Researcher: This site on a GntR family transcriptional regulator from Allobaculum mixes nonpolar side chains with charged groups and exposed backbone. How does a minibinder cover the greasy parts while compensating the polar ones for the water they lose?

The target sequence is: MDYSFRNDSPVYLQLASILEGAIVRGEFAPGDKLPSVREIALESRTNINTVQKALARLESQGLIETRRTSGKYVCDNPETLAGQKREAAKTLCETFLRGMQALGFSASESIRLLKEGVNDGTERSSSQ

The starting binder, 68 residues long, is: SLSLEEKLDLLTQYFEGYSPAQIEEGKNALRAEVLSGSEEAYRNAVRVLEKQGFNERDVDWFVRQLRQ

Here is the predicted structure of the unmutated complex.
Amino acid sequence: MDYSFRNDSPVYLQLASILEGAIVRGEFAPGDKLPSVREIALESRTNINTVQKALARLESQGLIETRRTSGKYVCDNPETLAGQKREAAKTLCETFLRGMQALGFSASESIRLLKEGVNDGTERSSSQ
Amino acid sequence: SLSLEEKLDLLTQYFEGYSPAQIEEGKNALRAEVLSGSEEAYRNAVRVLEKQGFNERDVDWFVRQLRQ
Repeated sequence: MDYSFRNDSPVYLQLASILEGAIVRGEFAPGDKLPSVREIALESRTNINTVQKALARLESQGLIETRRTSGKYVCDNPETLAGQKREAAKTLCETFLRGMQALGFSASESIRLLKEGVNDGTERSSSQ
Repeated sequence: SLSLEEKLDLLTQYFEGYSPAQIEEGKNALRAEVLSGSEEAYRNAVRVLEKQGFNERDVDWFVRQLRQ
């Protein structure tokens, strides 16, 4: 896990975002046990309360759950995780379309440009 | 530009899950640091805000936002 924090927002929000990304990408599978609060605090070089606050945020979003004496686990309901992944994807799409609109591209043009970038078999290649 | 109290109110967005009393304690500690700049006020702000899940660098960031 790469814990790198910027100086433009509270650390607990950035930590929550890093962990959310790992869950959404599948680095933690449904039902997996997360590292302990202490382990995350040591690895991220932040205090226990900040880690607890970040995990509380993930729990309120339904991405993780607390099992009384065992610790915190990735939600083991695949539909819930798929829903959160879809919401994250929707946000990326909205941000992309807003940026393209600011450059003067319609939604249709924006979709066309995305298709051009995918057609050569890699996401990093672009024909434009 | 926003007043100190208006800026403090905007920062409450980061206190999700805390009681009004805890939020007010955090605001009071930050206000005291901004107004005095003393080492004692800074240490108190760190002590209060760390209990509320913030890091010391977050306290520094908050104080910079409040002083703009």

Modeller: It begins with Y14, F54, D58, W61 and F62 gathered around target P10, while binder residues from the end of helix 3 into the next loop hydrogen-bond to target T46, N47, N49 and T50. However plausible, these structures and all the outcomes are computed, not measured. Each mutant is compared with the parent, meaning the best design so far.

Researcher: What does R57M do in the binder's helix 4?

Modeller: Predicted affinity rises, and this mutant becomes the parent. The arginine lies against target F5 and V11 and hydrogen-bonds to N7 and the backbone of F5 and R6; methionine simply rests on N7. Elsewhere, binder Y14 gains contact with target Y12, binder R64 bonds to the target's N7 backbone, and binder N55 loses its bond to target T46. Perhaps arginine's bonds don't repay the cost of partly burying its charge.

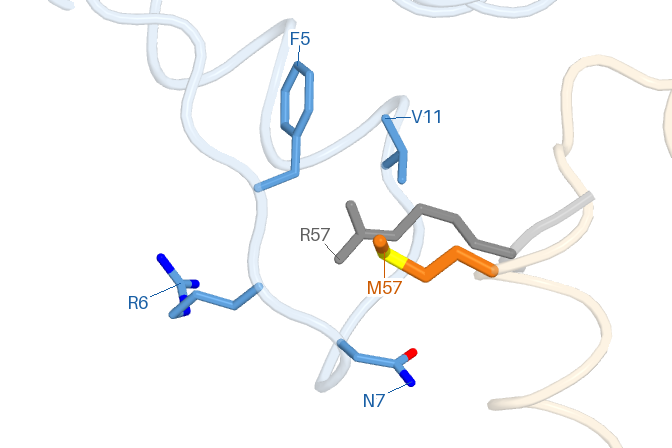
R57M beside target F5, R6, N7 and V11, with the old side chain gray, the new one orange and target residues blue. The close-ups each come from a single predicted structure, whose polar contacts are dashed; the description keeps to bonds found in a majority of the models.

Researcher: And E16P, in the loop after helix 1?

Modeller: It comes out ahead in the prediction and is carried forward. Glutamate only grazes target K53 and R57 in the parent, and proline only grazes Y12 and K53, but binder Y18 gains a hydrogen bond to target K53. Proline restricts the backbone, so it may help by steadying the loop.

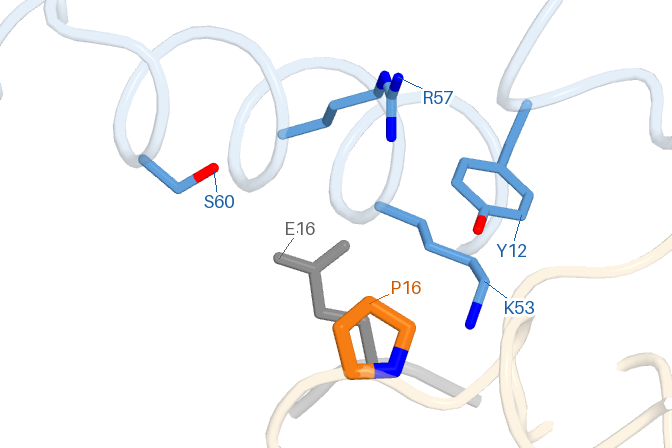
E16P with target Y12, K53, R57 and S60.

Researcher: What about Y14H in helix 1?

Modeller: Predicted binding is much weaker. The tyrosine sits against target P10 and L13, and its backbone bonds to K53. The mutant cannot be placed reliably, but a smaller, more polar ring probably covers that nonpolar patch poorly.

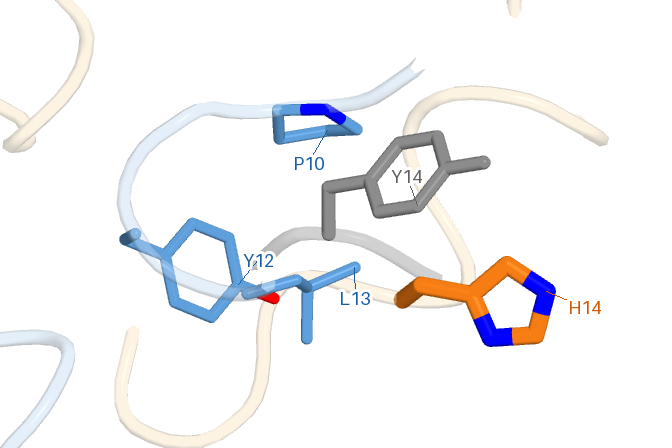
Y14H laid onto the parent's pose, with target P10, Y12 and L13.

Researcher: How does Q52N fare in helix 3?

Modeller: It comes out far behind in the prediction. The glutamine's backbone hydrogen-bonds to target K53, whereas asparagine hardly reaches that residue. Shortening the side chain may disturb the local backbone, though the contacts don't show how.

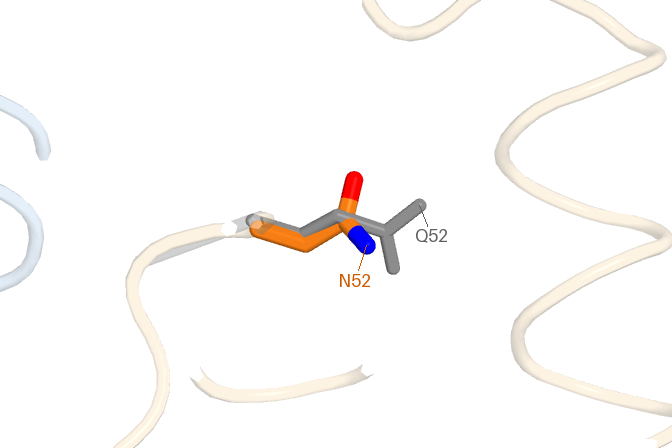
Q52N, with no target residue near enough to draw.

Researcher: What happens with F62Q in helix 4?

Modeller: Predicted affinity falls sharply. Phenylalanine lies against target P10, and the glutamine mutant has no dependable bound arrangement. Aromatic faces pair well with proline rings, and a polar amide is presumably a poor substitute.

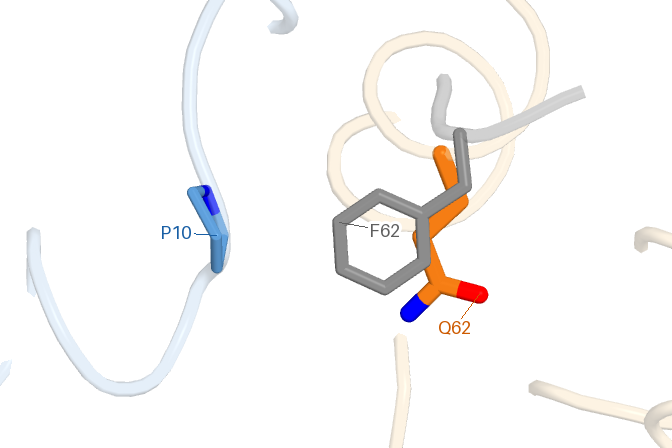
F62Q beside target P10.

Researcher: And R64E, further along that helix?

Modeller: Predicted binding is about the same, so the parent stays. Arginine's hydrogen bond to the backbone of target N7 gives way to a glancing contact. Since even a charge reversal is tolerated, that bond seems to contribute little.

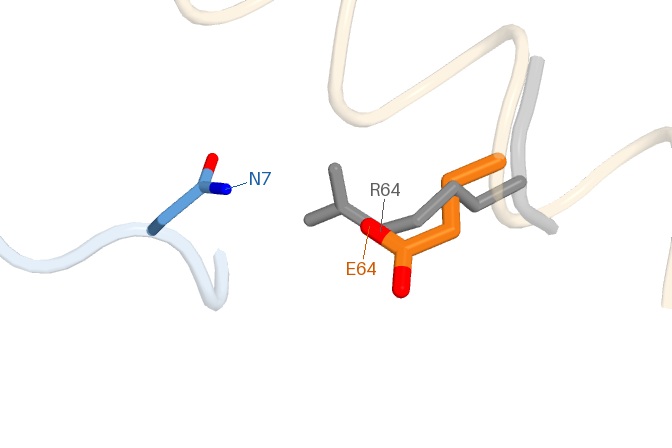
R64E beside target N7.

Researcher: Back at binder position 57, what does M57F do?

Modeller: Predicted affinity drops a long way. Methionine rests on target N7, while the mutant's placement is uncertain. A rigid ring may not fit where a flexible chain can adapt to the target's loop.

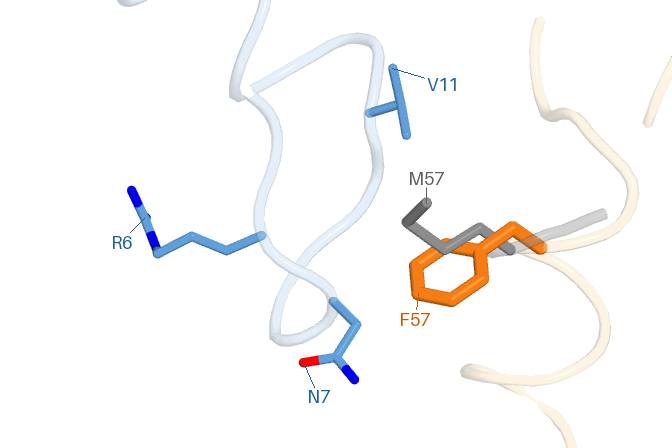
M57F with target R6, N7 and V11.

Researcher: What about F15W, just after helix 1?

Modeller: This mutant lands far behind in the prediction, with no trustworthy pose. The phenylalanine only brushes target K53, so direct contacts don't explain the loss. The larger ring might upset the binder's own packing.

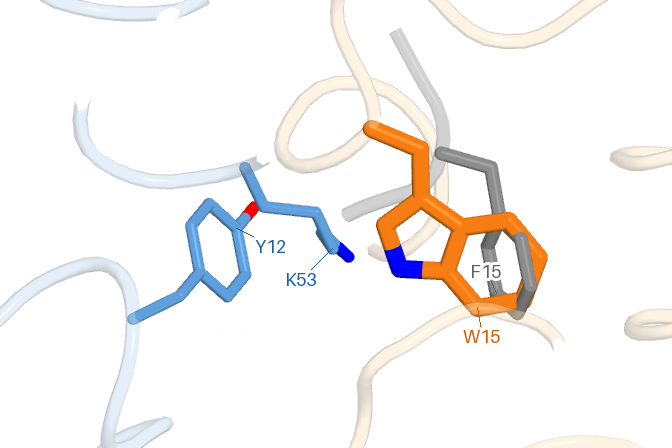
F15W with target Y12 and K53.

Researcher: And D58W in helix 4?

Modeller: Predicted binding is far weaker. Aspartate fits against target P10 and V11 and hydrogen-bonds to the V11 backbone. The mutant's contacts are unresolved, but tryptophan is much bulkier and its side chain cannot accept that bond.

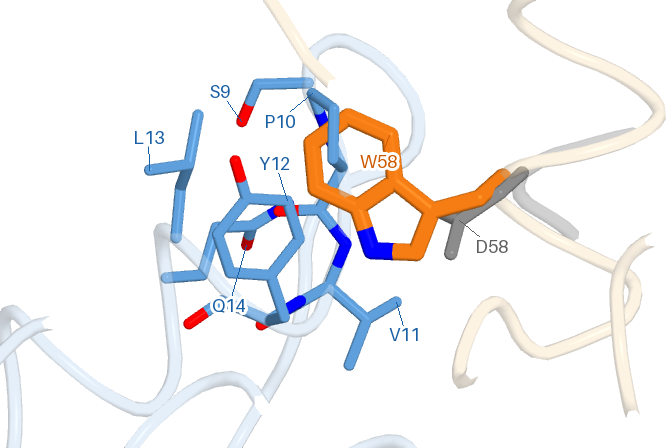
D58W laid onto the parent's pose, with target S9 through Q14.

Researcher: How does Y18F do, in the loop after helix 1?

Modeller: Its predicted affinity falls steeply. Tyrosine hydrogen-bonds to target K53, and the mutant has no reliable placement. The two differ only by a hydroxyl, which suggests that group matters, whether through this bond or by organizing the loop.

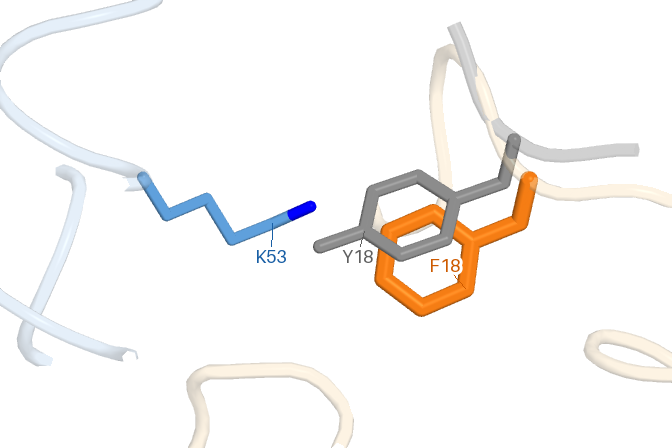
Y18F beside target K53.

Researcher: What of F54Y, in the loop between helices 3 and 4?

Modeller: The prediction puts it far behind. Phenylalanine nestles among target P10, Y12 and K53, with its backbone bonded to N47. The mutant's pose is uncertain; the added hydroxyl may lack room or a polar partner there.

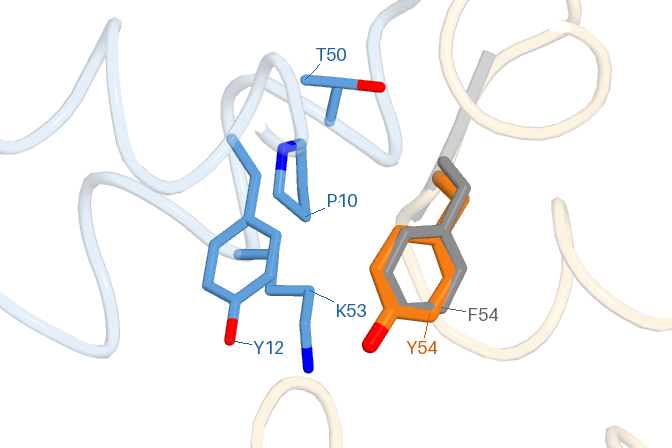
F54Y with target P10, Y12, T50 and K53.

Researcher: And D58Y?

Modeller: Predicted binding is much weaker, and no convincing complex emerges. As with tryptophan, a large ring replaces a small acceptor at the backbone of target V11. Both results suggest a tight spot suited to a short polar group.

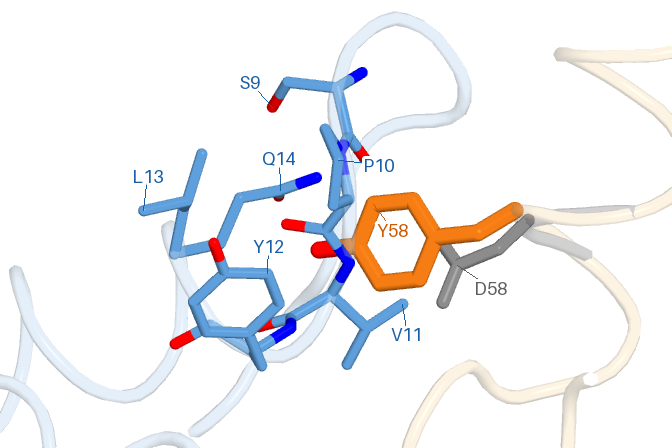
D58Y laid onto the parent's pose, with target S9 through Q14.

Researcher: What does F62L give?

Modeller: A large fall in predicted affinity, with the binder's position left in doubt. Leucine is still nonpolar, so greasiness alone seems insufficient. Target P10 may need the broad, flat face of the ring.

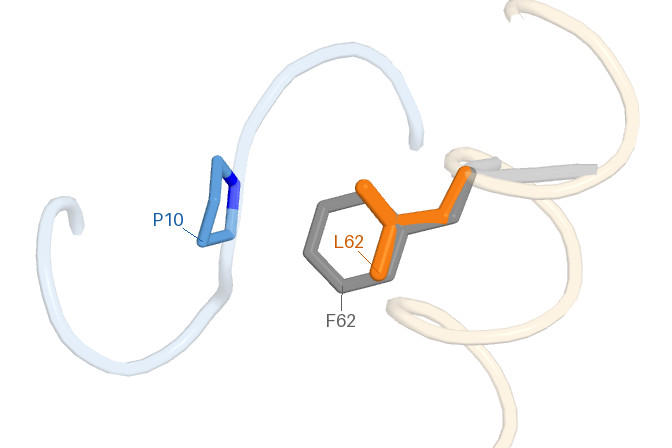
F62L laid onto the parent's pose, beside target P10.

Researcher: How about K51Y in helix 3?

Modeller: It comes out roughly level in the prediction and isn't kept. Lysine scarcely meets target N49, while the tyrosine mutant bonds to it through the backbone. That extra bond brings no evident benefit.

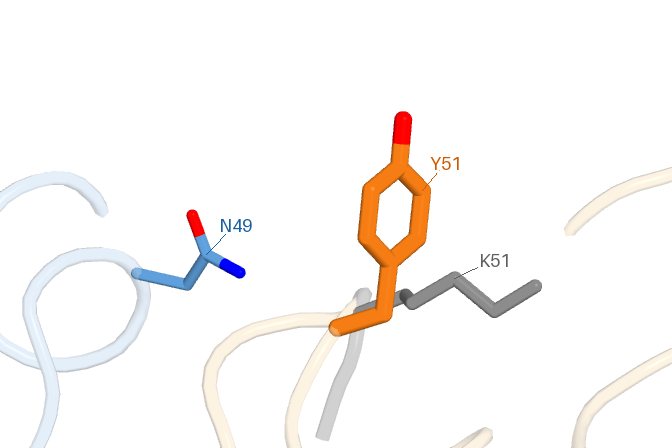
K51Y beside target N49.

Researcher: And F62Y?

Modeller: Predicted binding is far weaker. Tyrosine retains the ring that meets target P10 in the parent, yet the mutant cannot be positioned with confidence. Taken with glutamine and leucine, this suggests the position needs a side chain both aromatic and wholly nonpolar.

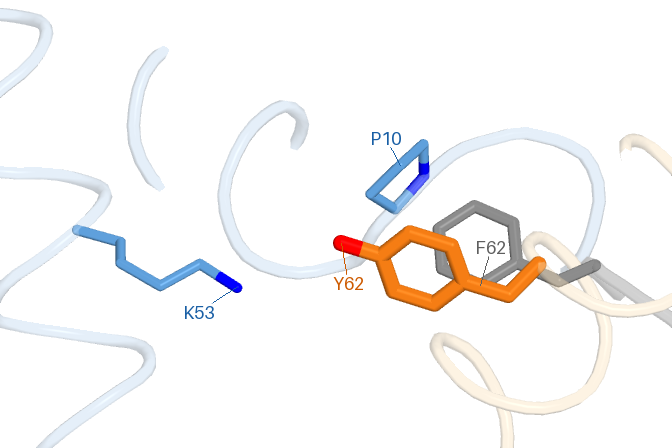
F62Y with target P10 and K53.

Researcher: What happens with N55E, in the loop before helix 4?

Modeller: Predicted affinity rises greatly, making this the new parent. Asparagine only leans on target V11. Glutamate keeps that contact, extends across target T46 and T50, and hydrogen-bonds to T50 and to both the side chain and backbone of N47. Its extra length probably brings the carboxylate within reach of these donors.

Binder M57 also gains contact with target V11, while binder F54 loses its packing with target K53 and binder R64 its bond to target N7. Binder Y18 now lies against target K53 without a hydrogen bond, so that bond appears dispensable here.

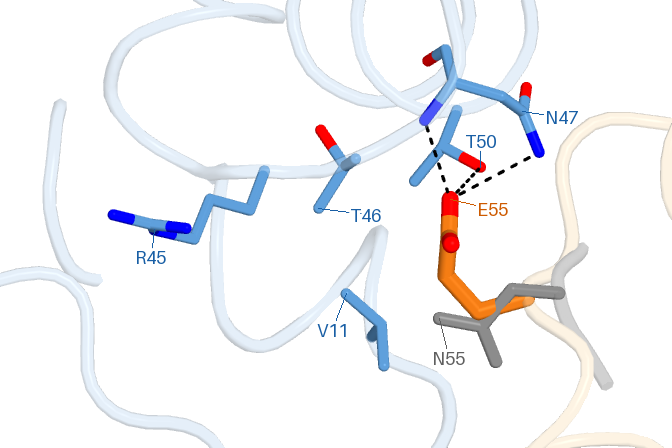
N55E with target V11, R45, T46, N47 and T50.

Researcher: On that parent, what does M57L do?

Modeller: Predicted affinity is essentially unchanged, so methionine stays. Leucine keeps the contacts with target N7 and V11 but loses F5. Binder R64 regains its bond to the target's N7 backbone, and binder F54 no longer sits against target P10. These shifts may be minor or may cancel.

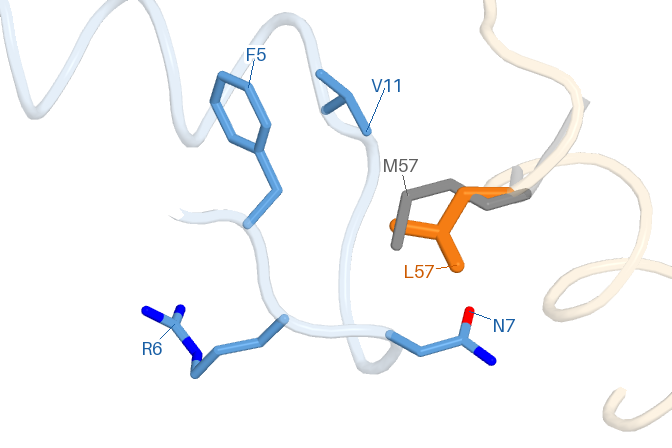
M57L with target F5, R6, N7 and V11.

Researcher: And M57Q?

Modeller: It about ties with the parent in the prediction and isn't adopted. Glutamine still meets target V11, but exchanges packing against F5 and N7 for hydrogen bonds to N7 and the R6 backbone. At target N7, binder R64 gains a bond and binder W61 loses contact. Polar and nonpolar contacts apparently serve similarly at this position.

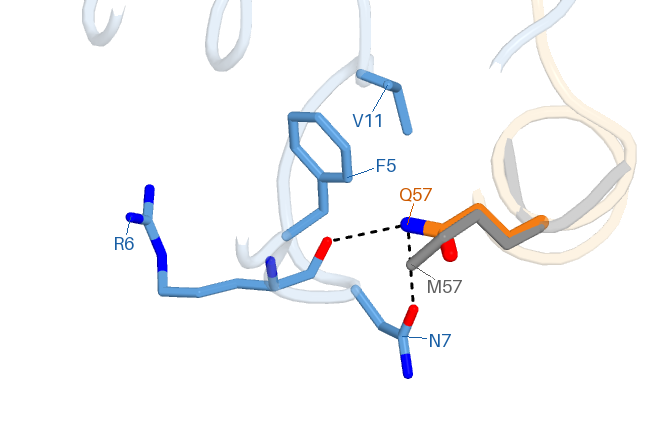
M57Q with target F5, R6, N7 and V11.

Researcher: Which design is best overall?

Modeller: The one carrying R57M, E16P and N55E. Its predicted binding is far stronger than the starting design's, and its interface is modelled with confidence.

Its sequence is: SLSLEEKLDLLTQYFPGYSPAQIEEGKNALRAEVLSGSEEAYRNAVRVLEKQGFEEMDVDWFVRQLRQ

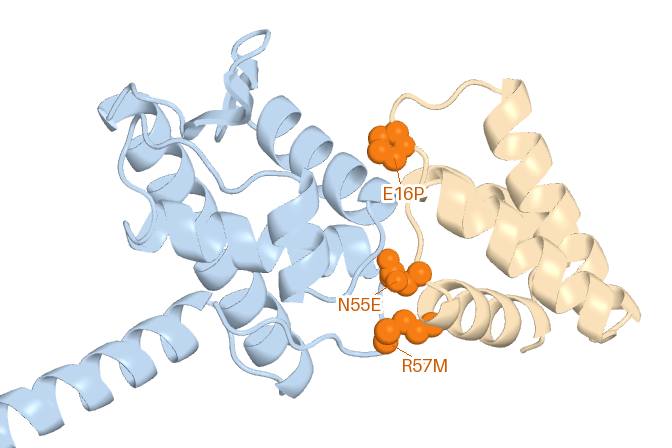
The final complex, with the target pale blue, the binder pale orange and side chains that differ from the start as orange spheres.

Researcher: So what does this target want from a binder?

Modeller: The predictions favor aromatic rings around target P10: tyrosine at binder position 14 and phenylalanine at 54 and 62, alongside W61, which no mutant tests. They also favor carboxylates that reach the target's backbone, a short aspartate at 58 for V11 and a longer glutamate at 55 for N47 and the nearby T50 side chain.

In support, they prefer binder F15, P16, Y18 and Q52. Position 57 suits an uncharged, nonaromatic chain such as methionine, leucine or glutamine, while 51 and 64 tolerate the substitutions tried. They argue against rings at 57 or 58, an added hydroxyl at 54 or 62, histidine at 14, and giving up the ring at 62.